User: The target is a DUF4145 domain-containing protein from Thermus.

Target sequence: MLYPQTGEAPPPHPDMPPAIRELYEEARGVLPASPRASAALLRVALEGLLEEAGNEKGSLADRLKRAHEEGKLTTQTYKLAGVLRLAGNAAAHYELWKIDPSQGQEDREMILALFEFLNEVTEELIAKPKRLEEMEQKLSRKLREEGP

Starting binder: MRRRRRFLGFRPGERTAYRVFRFYIRRGFRNPPRFDERTLRRMAAVFGTVLGDPEKWFRIFKKHERELFRLVVRRLDERDIFRLFQKIMREARQ

Backbone model:
Amino acid sequence: MLYPQTGEAPPPHPDMPPAIRELYEEARGVLPASPRASAALLRVALEGLLEEAGNEKGSLADRLKRAHEEGKLTTQTYKLAGVLRLAGNAAAHYELWKIDPSQGQEDREMILALFEFLNEVTEELIAKPKRLEEMEQKLSRKLREEGP
Amino acid sequence: MRRRRRFLGFRPGERTAYRVFRFYIRRGFRNPPRFDERTLRRMAAVFGTVLGDPEKWFRIFKKHERELFRLVVRRLDERDIFRLFQKIMREARQ
Repeated sequence: MLYPQTGEAPPPHPDMPPAIRELYEEARGVLPASPRASAALLRVALEGLLEEAGNEKGSLADRLKRAHEEGKLTTQTYKLAGVLRLAGNAAAHYELWKIDPSQGQEDREMILALFEFLNEVTEELIAKPKRLEEMEQKLSRKLREEGP
Repeated sequence: MRRRRRFLGFRPGERTAYRVFRFYIRRGFRNPPRFDERTLRRMAAVFGTVLGDPEKWFRIFKKHERELFRLVVRRLDERDIFRLFQKIMREARQ
């Protein structure tokens, strides 16, 4: 009897931008063979997500902190960034992109959490603002139609 | 749709490097000013993670900066992206 693979990386958020989705999907496909390659792809995708949201300055850690300080990322999501060693460390930003290869099993669980993190970031930086903008447009149109 | 063609002949680390290289080049097609020294450092970090020696990769990317910029500005095709990648990989082995 065949079952779905346990611990399989989740699919990309439906609102994930196409170019970033390509990296995310490649990361899903390569994860069984190379957790390091998967993690590297996800970090590139994460920087791309921040750029899509207009957050281009500084280290990855600075960019995540700024997104949180501006109210764009929830405190819970920002704490997850710290657990994933993506924030709260002022070391060289190249170190934030590395996964320790000596921690194979732990690397897989950490990398699965990184997939979930990218989907949460997509929801908060891309999907939620889009939905709020759409709601505002609908309400503005409705109010104008009911006008004086 | 059984695999009769080889996927570029890359080892896994080289495939990841190529995907990231291609991603940044194509991002540059949409917005050439974004293809800058920061991009070279980001590519070097990934290449270093999957192939080792990020400083080596940054030096190589800087050496080929004009070729990389030309590729981006002129929006050369996928074959040109692959060819420059192969040139870079050959140089790294020396």

Model: All the structures and binding effects discussed here are computed, not measured.

User: Does F23G/R42K weaken or strengthen the binder's grip? Its F23 rests on the target's A19, L23 and V44, while its R42 forms a salt bridge with target E47 and lies near the like-charged R63.

Model: It greatly weakens the predicted grip, leaving no reliable bound structure. Glycine removes a large hydrophobic side chain and can destabilize a helix, so F23G is the likelier cause, though the swaps are not separated.

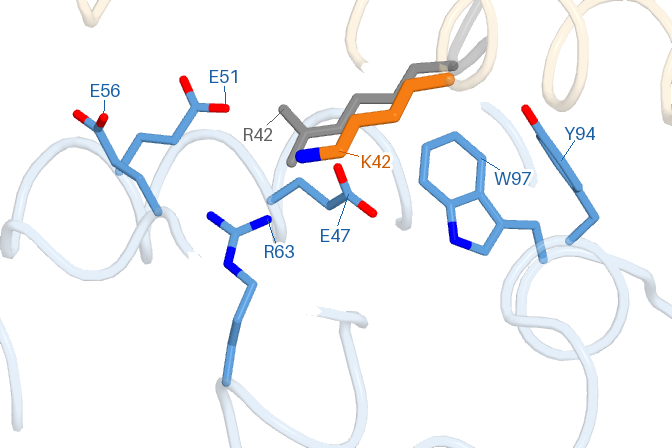
R42K, overlaid on the starting pose near target E47, E51, E56 and R63, with the old side chain gray, the new one orange and target residues blue. Only one of the repeated predictions is pictured each time, with dashes for its possible hydrogen bonds; the text goes by what most predictions agree on, which may be fewer bonds.

User: Should I expect F23I/R42K, at those same positions, to boost binding?

Model: No, expect a steep decline in predicted binding, again without a dependable pose. Isoleucine is hydrophobic but may not substitute for the ring. Since both designs carry R42K, the lysine could also be responsible.

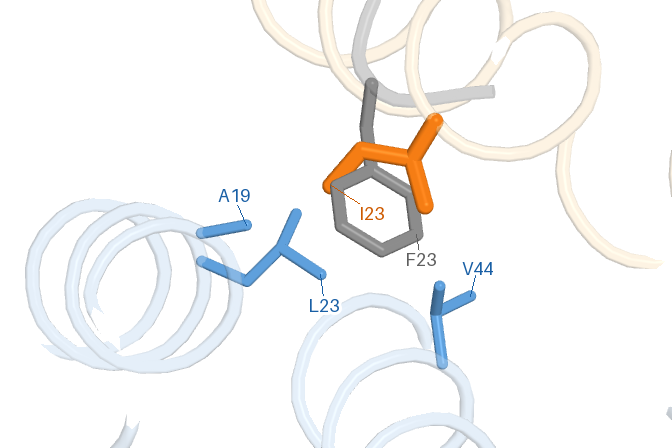
F23I beside target A19, L23 and V44.

User: Is R19K/V46A an improvement over the start? In the binder's first helix, R19 lies against target E26 and pairs with its charge. In the second, V46 grazes target A40 and V44.

Model: Yes, a predicted improvement, and it becomes the baseline. K19 stays against target E26 and forms a salt bridge with E22, while A46 still only grazes the surface. Binder R27 gains bonds to target E52 and the G48 backbone, and binder R30 pairs with E56. The binder may settle differently, but neither swap can be credited alone.

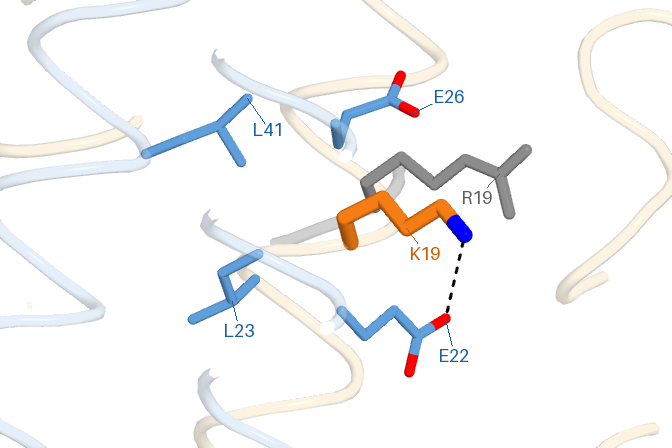
R19K among target E22, L23, E26 and L41.

User: What does R15K/E55M do to the grip? Binder R15 leans on target E26 in a salt bridge, and E55, in the third helix, has no lasting target contact.

Model: It weakens it in the model. K15 keeps the same contacts and M55 finds none, so the local picture does not explain the decline. Elsewhere, binder R30 loses its bridge to target E56.

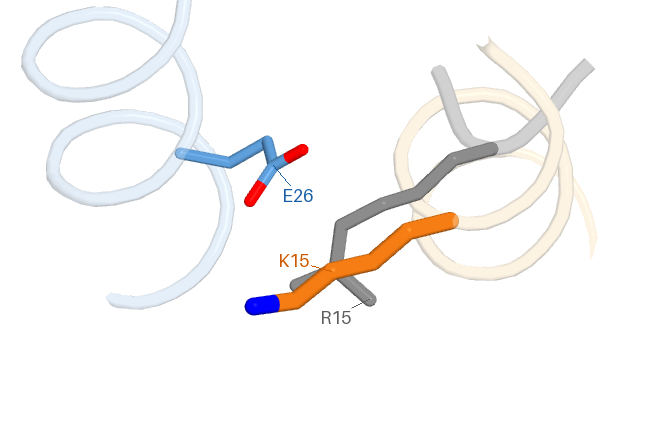
R15K next to target E26.

User: Is a boost likely from R27L/R42Y? Binder R27 pairs with target E51 and E52 and hydrogen-bonds to the G48 backbone. Binder R42 now bonds to the target's loop backbone at E56 and G58.

Model: No, predicted binding falls sharply, and no trustworthy pose emerges. Removing both positive charges beside this acidic stretch probably costs much of the polar network, though each swap's share is unknown.

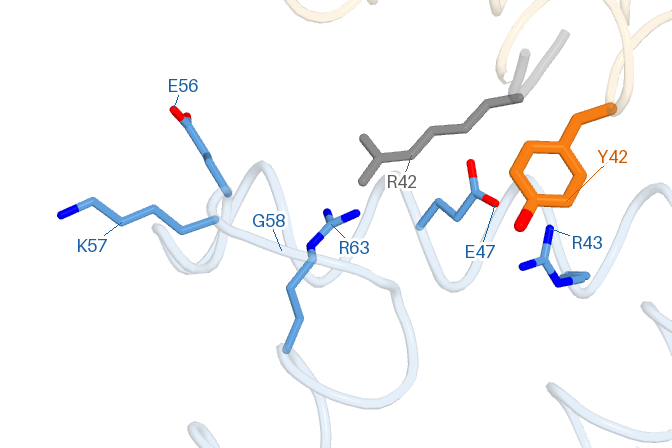
R42Y near target E47, E56, K57, G58 and R63.

User: Does F23L/A45L improve on the baseline? Binder F23 contacts target A19, I20, L23, V44 and G48, whereas A45, in the second helix, holds no steady contact.

Model: No, it is a large predicted step backward, with the binder's placement uncertain. Leucine may cover the hydrophobic patch less well than phenylalanine, or the extra bulk at 45 may be unwelcome.

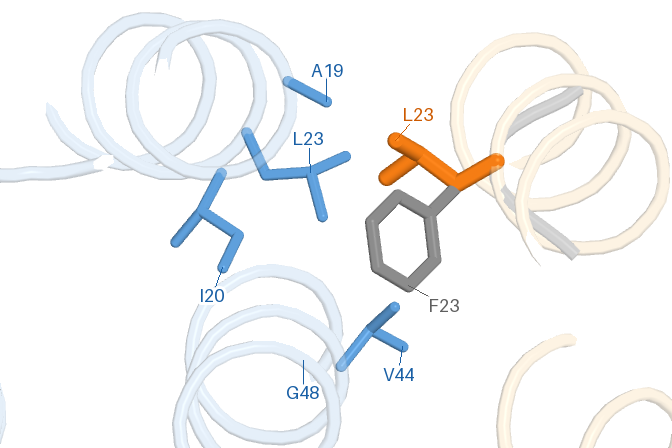
F23L, overlaid on the baseline pose by target A19, I20, L23, V44 and G48.

User: Does A45G alone, at that same non-contacting alanine, loosen or tighten the hold?

Model: It loosens the computed hold considerably. G45 just brushes target Y94, and binder R27 stops lying against target E51. Those shifts seem too small to explain it. Alanine favors helices much more than glycine does, so the cost may lie in the binder's own structure.

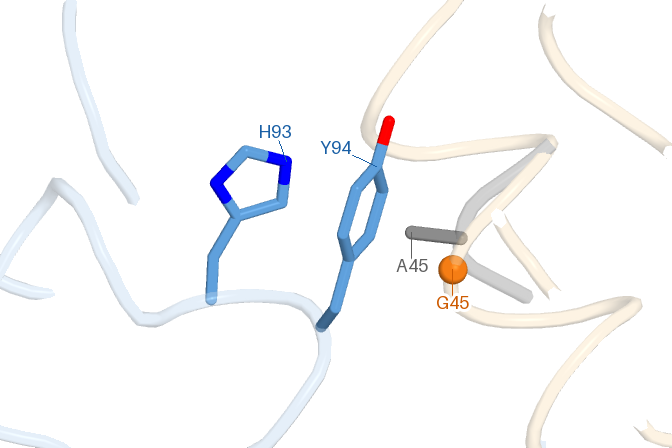
A45G near target H93 and Y94.

User: Should I expect a gain from R15E, replacing the arginine paired with target E26?

Model: No, expect a large drop in predicted binding, with no convincing pose. Putting a negative charge beside target E26 probably turns attraction into repulsion.

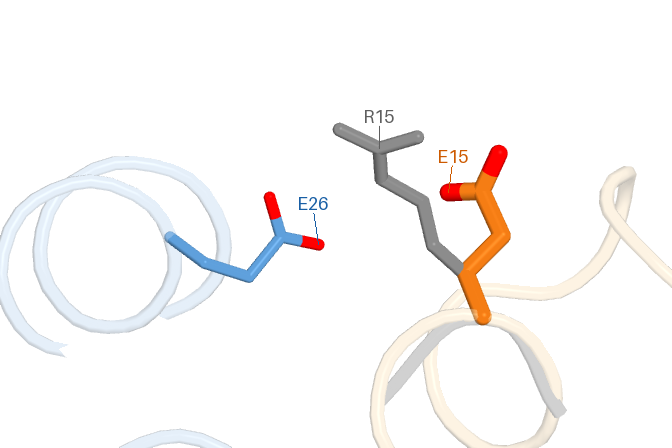
R15E, overlaid on the baseline pose beside target E26.

User: Is V50I an improvement? Binder V50, in the second helix, only just reaches target A37 and A40.

Model: Yes, the prediction improves, and the swap joins the baseline. I50 sits firmly against both alanines. Their small side chains leave room on the target helix, which isoleucine's extra carbon appears to fill.

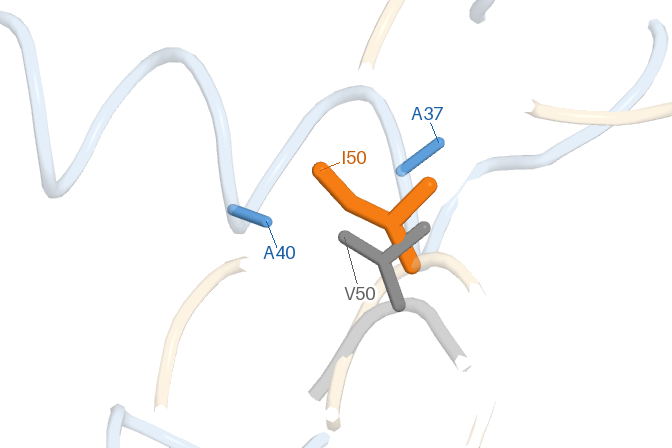
V50I facing target A37 and A40.

User: Does T49Q weaken or strengthen the grip? Binder T49 rests against target R36 and A40.

Model: It strengthens the modelled grip and is carried forward. Q49 keeps those contacts and adds a hydrogen bond to the backbone of target R36. Glutamine's longer reach probably helps, and it also suits a helix better than threonine.

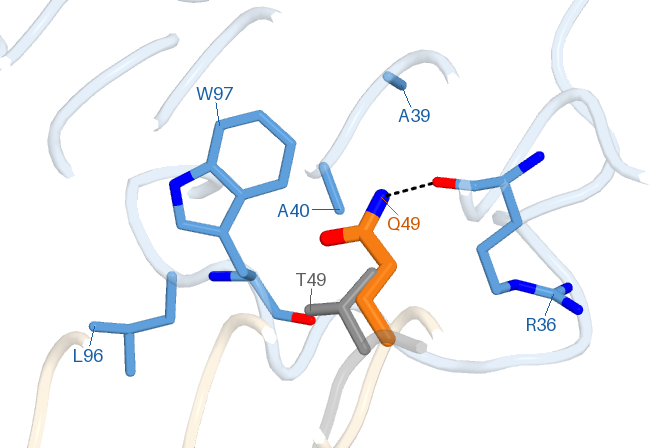
T49Q near target R36, A39, A40, L96 and W97.

User: Would G13E/T16A boost binding? Early in the binder's first helix, G13 makes no lasting contact, while T16 touches target L41 and hydrogen-bonds to E26.

Model: Yes, a boost is predicted, making this the baseline. A16 gives up the hydrogen bond but still meets target L41, and E13 rests on S34. Binder P12 now lies against target A33, and binder R15 against E26, although Q49 loses its backbone bond. A smaller residue at 16 may let this end of the helix sit closer, and replacing glycine may steady it. Either swap could drive the gain.

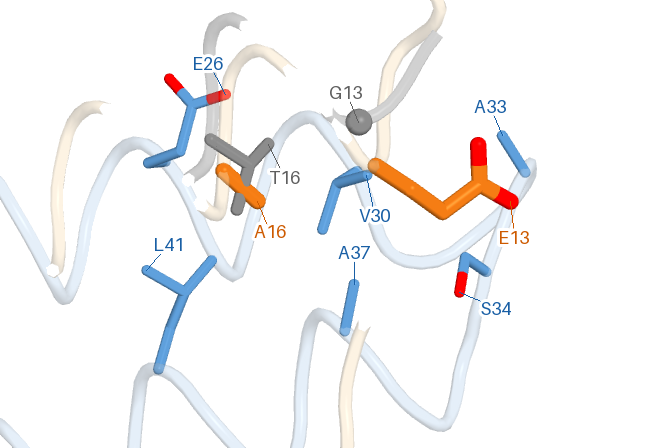
T16A and G13E beside target E26, V30, A33, S34, A37 and L41.

User: Is A16V/R27H better than that baseline? Binder A16 touches target L41, and R27 bonds to target E51, E52 and the G48 backbone.

Model: No, it is predicted to be much worse. V16 still touches target L41, but H27 trades the arginine's bonds for contact with target A19. Binder P12, E13 and R15 also lose their close packing. Valine may prop the helix away, while the shorter, mostly neutral histidine is probably a poor partner for the glutamates.

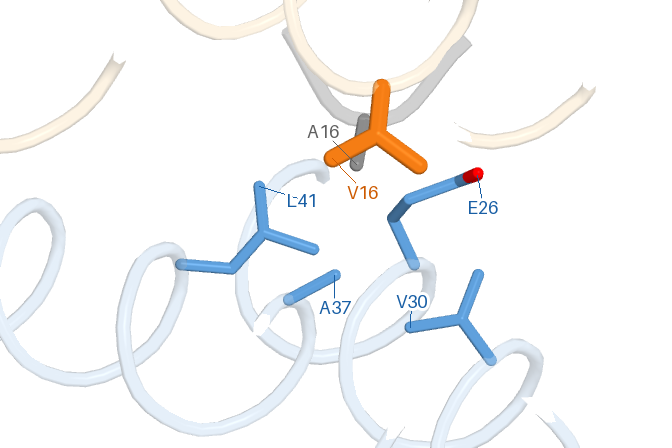
A16V among target E26, V30, A37 and L41.

User: How does A16V/R42N affect the grip? Binder A16 meets target L41, and R42 bonds to the backbone of target E56 and G58, close to R63.

Model: It weakens the predicted grip. V16 touches target E26 and L41, and N42 lies against E47 without the loop bonds. Binder Q49 regains its bond to target R36, but P12, E13 and R15 again lose their packing. That recurring loss suggests crowding by valine, though R42N may contribute to the decline.

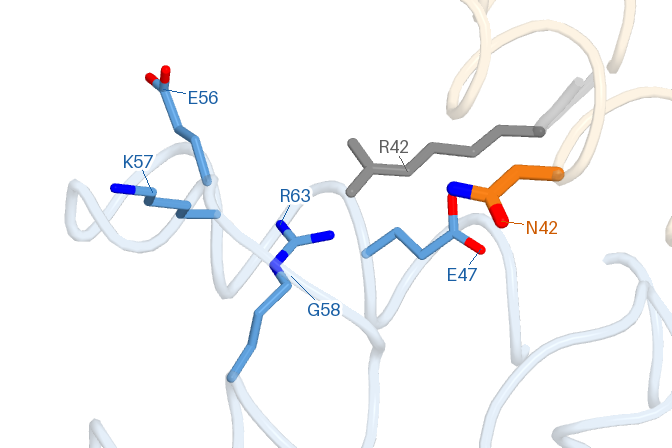
R42N near target E47, E56, K57, G58 and R63.

User: Should I expect R34S to help? R34, in a binder loop, forms a salt bridge with target E56.

Model: No, expect essentially no change in predicted binding, so the baseline stays. S34 makes no steady contact. The bridge seems dispensable, perhaps because binder R30 also pairs with target E56 in the baseline.

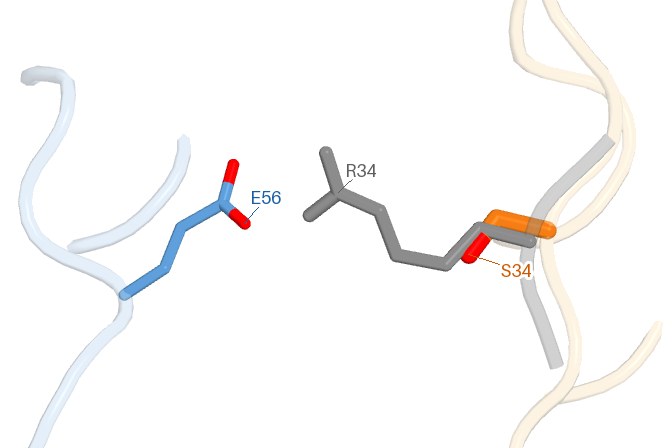
R34S near target E56.

User: Is P12F an improvement? Binder P12 sits on target A33.

Model: No, it is a major step backward in the model. F12 touches target V30, A33 and S34, but binder E13 loses its contact with S34. The broader contact does not explain the result. The ring may disturb how the helix seats, or proline may help shape the helix's start.

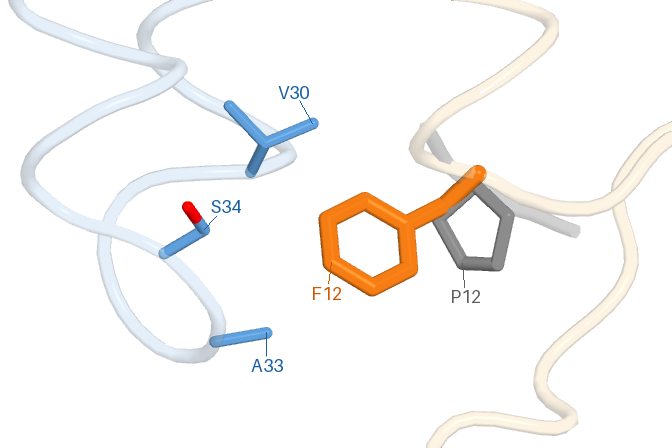
P12F beside target V30, A33 and S34.

User: Does F23V/Y24R weaken or strengthen the hold? Binder F23 covers target A19, L23 and V44, while Y24 rests on V44 and hydrogen-bonds to E47.

Model: It weakens the computed hold greatly. V23 reaches only target L23, and R24 pairs with E47 but leaves V44. Binder K19 loses its bridge to target E26, and binder R42 its bond to G58. The new salt bridge apparently cannot make up for losing both rings.

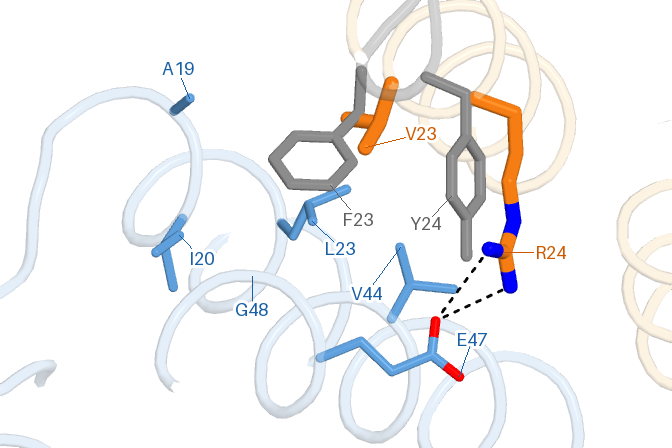
F23V and Y24R near target A19, I20, L23, V44, E47 and G48.

User: Is a boost likely from F23I by itself, at that same hydrophobic patch?

Model: No, a decline is predicted. I23 keeps target L23 but loses A19 and V44. Binder K19 gains a bridge to target E22, and binder R27 gains bonds to E47 and the V44 backbone, yet these do not compensate. With the swap isolated, the likely lesson is that this patch needs the breadth of the ring.

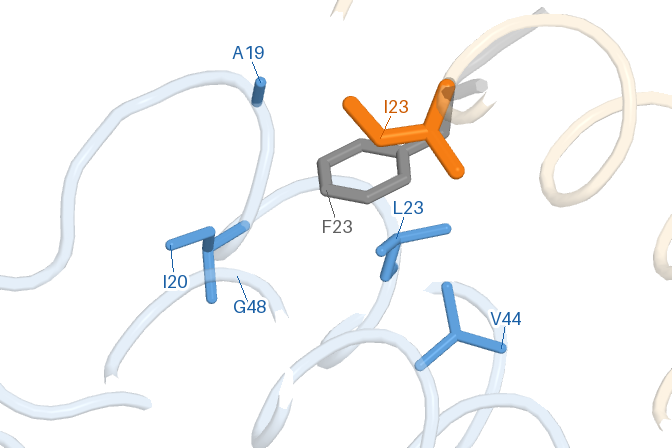
F23I among target A19, I20, L23, V44 and G48.

User: Does A16N improve on the baseline, where the alanine meets target L41?

Model: No, predicted binding is far poorer. N16 touches target A37 instead, and binder P12, E13 and R15 lose their packing, as in both valine designs. The space seems too tight for a larger residue, and a polar amide probably suits its hydrophobic lining poorly.

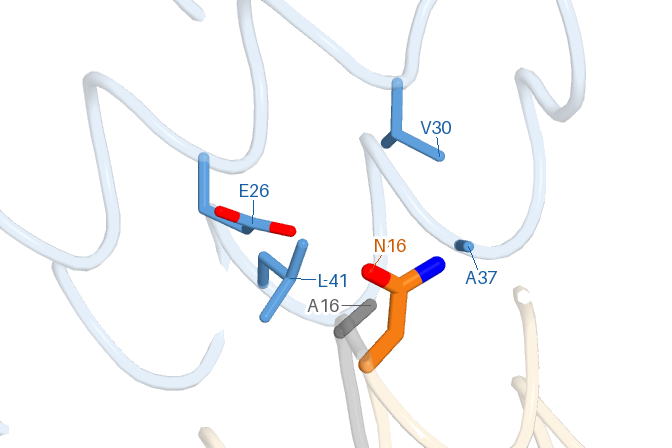
A16N among target E26, V30, A37 and L41.

User: Which design is best overall, and what does this target want?

Model: The best carries G13E/T16A/R19K/V46A/T49Q/V50I and is predicted to bind far better than the start, with a confidently modelled interface.

Final binder: MRRRRRFLGFRPEERAAYKVFRFYIRRGFRNPPRFDERTLRRMAAAFGQILGDPEKWFRIFKKHERELFRLVVRRLDERDIFRLFQKIMREARQ

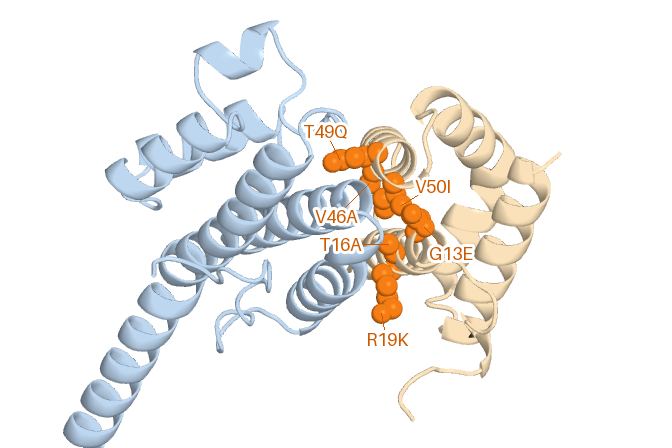
The final complex, with the target pale blue, the binder pale orange and the changed side chains as orange spheres.

The predictions favor a hydrophobic center fitted to the target's helices. Binder F23 spans target A19, L23 and V44, with V20 and Y24 also on V44. Binder position 16 does best with a small alanine against target L41, alongside P12 and E13 on target A33 and S34. On the second helix, isoleucine at 50 fills the space by target A37 and A40, and glutamine is preferred to threonine at 49.

Around that center, they favor positive side chains facing the target's glutamates: binder R15 and K19 at E26, R22 at E22, R27 at E51 and E52, and R30 at E51 and E56. Binder R42 bonds to the target's loop backbone, though it is never swapped alone, and R34 appears optional.

The changes they disfavor in the binder are a negative charge at 15, a smaller aliphatic residue at 23, more bulk at 12 or 16, and glycine at 45.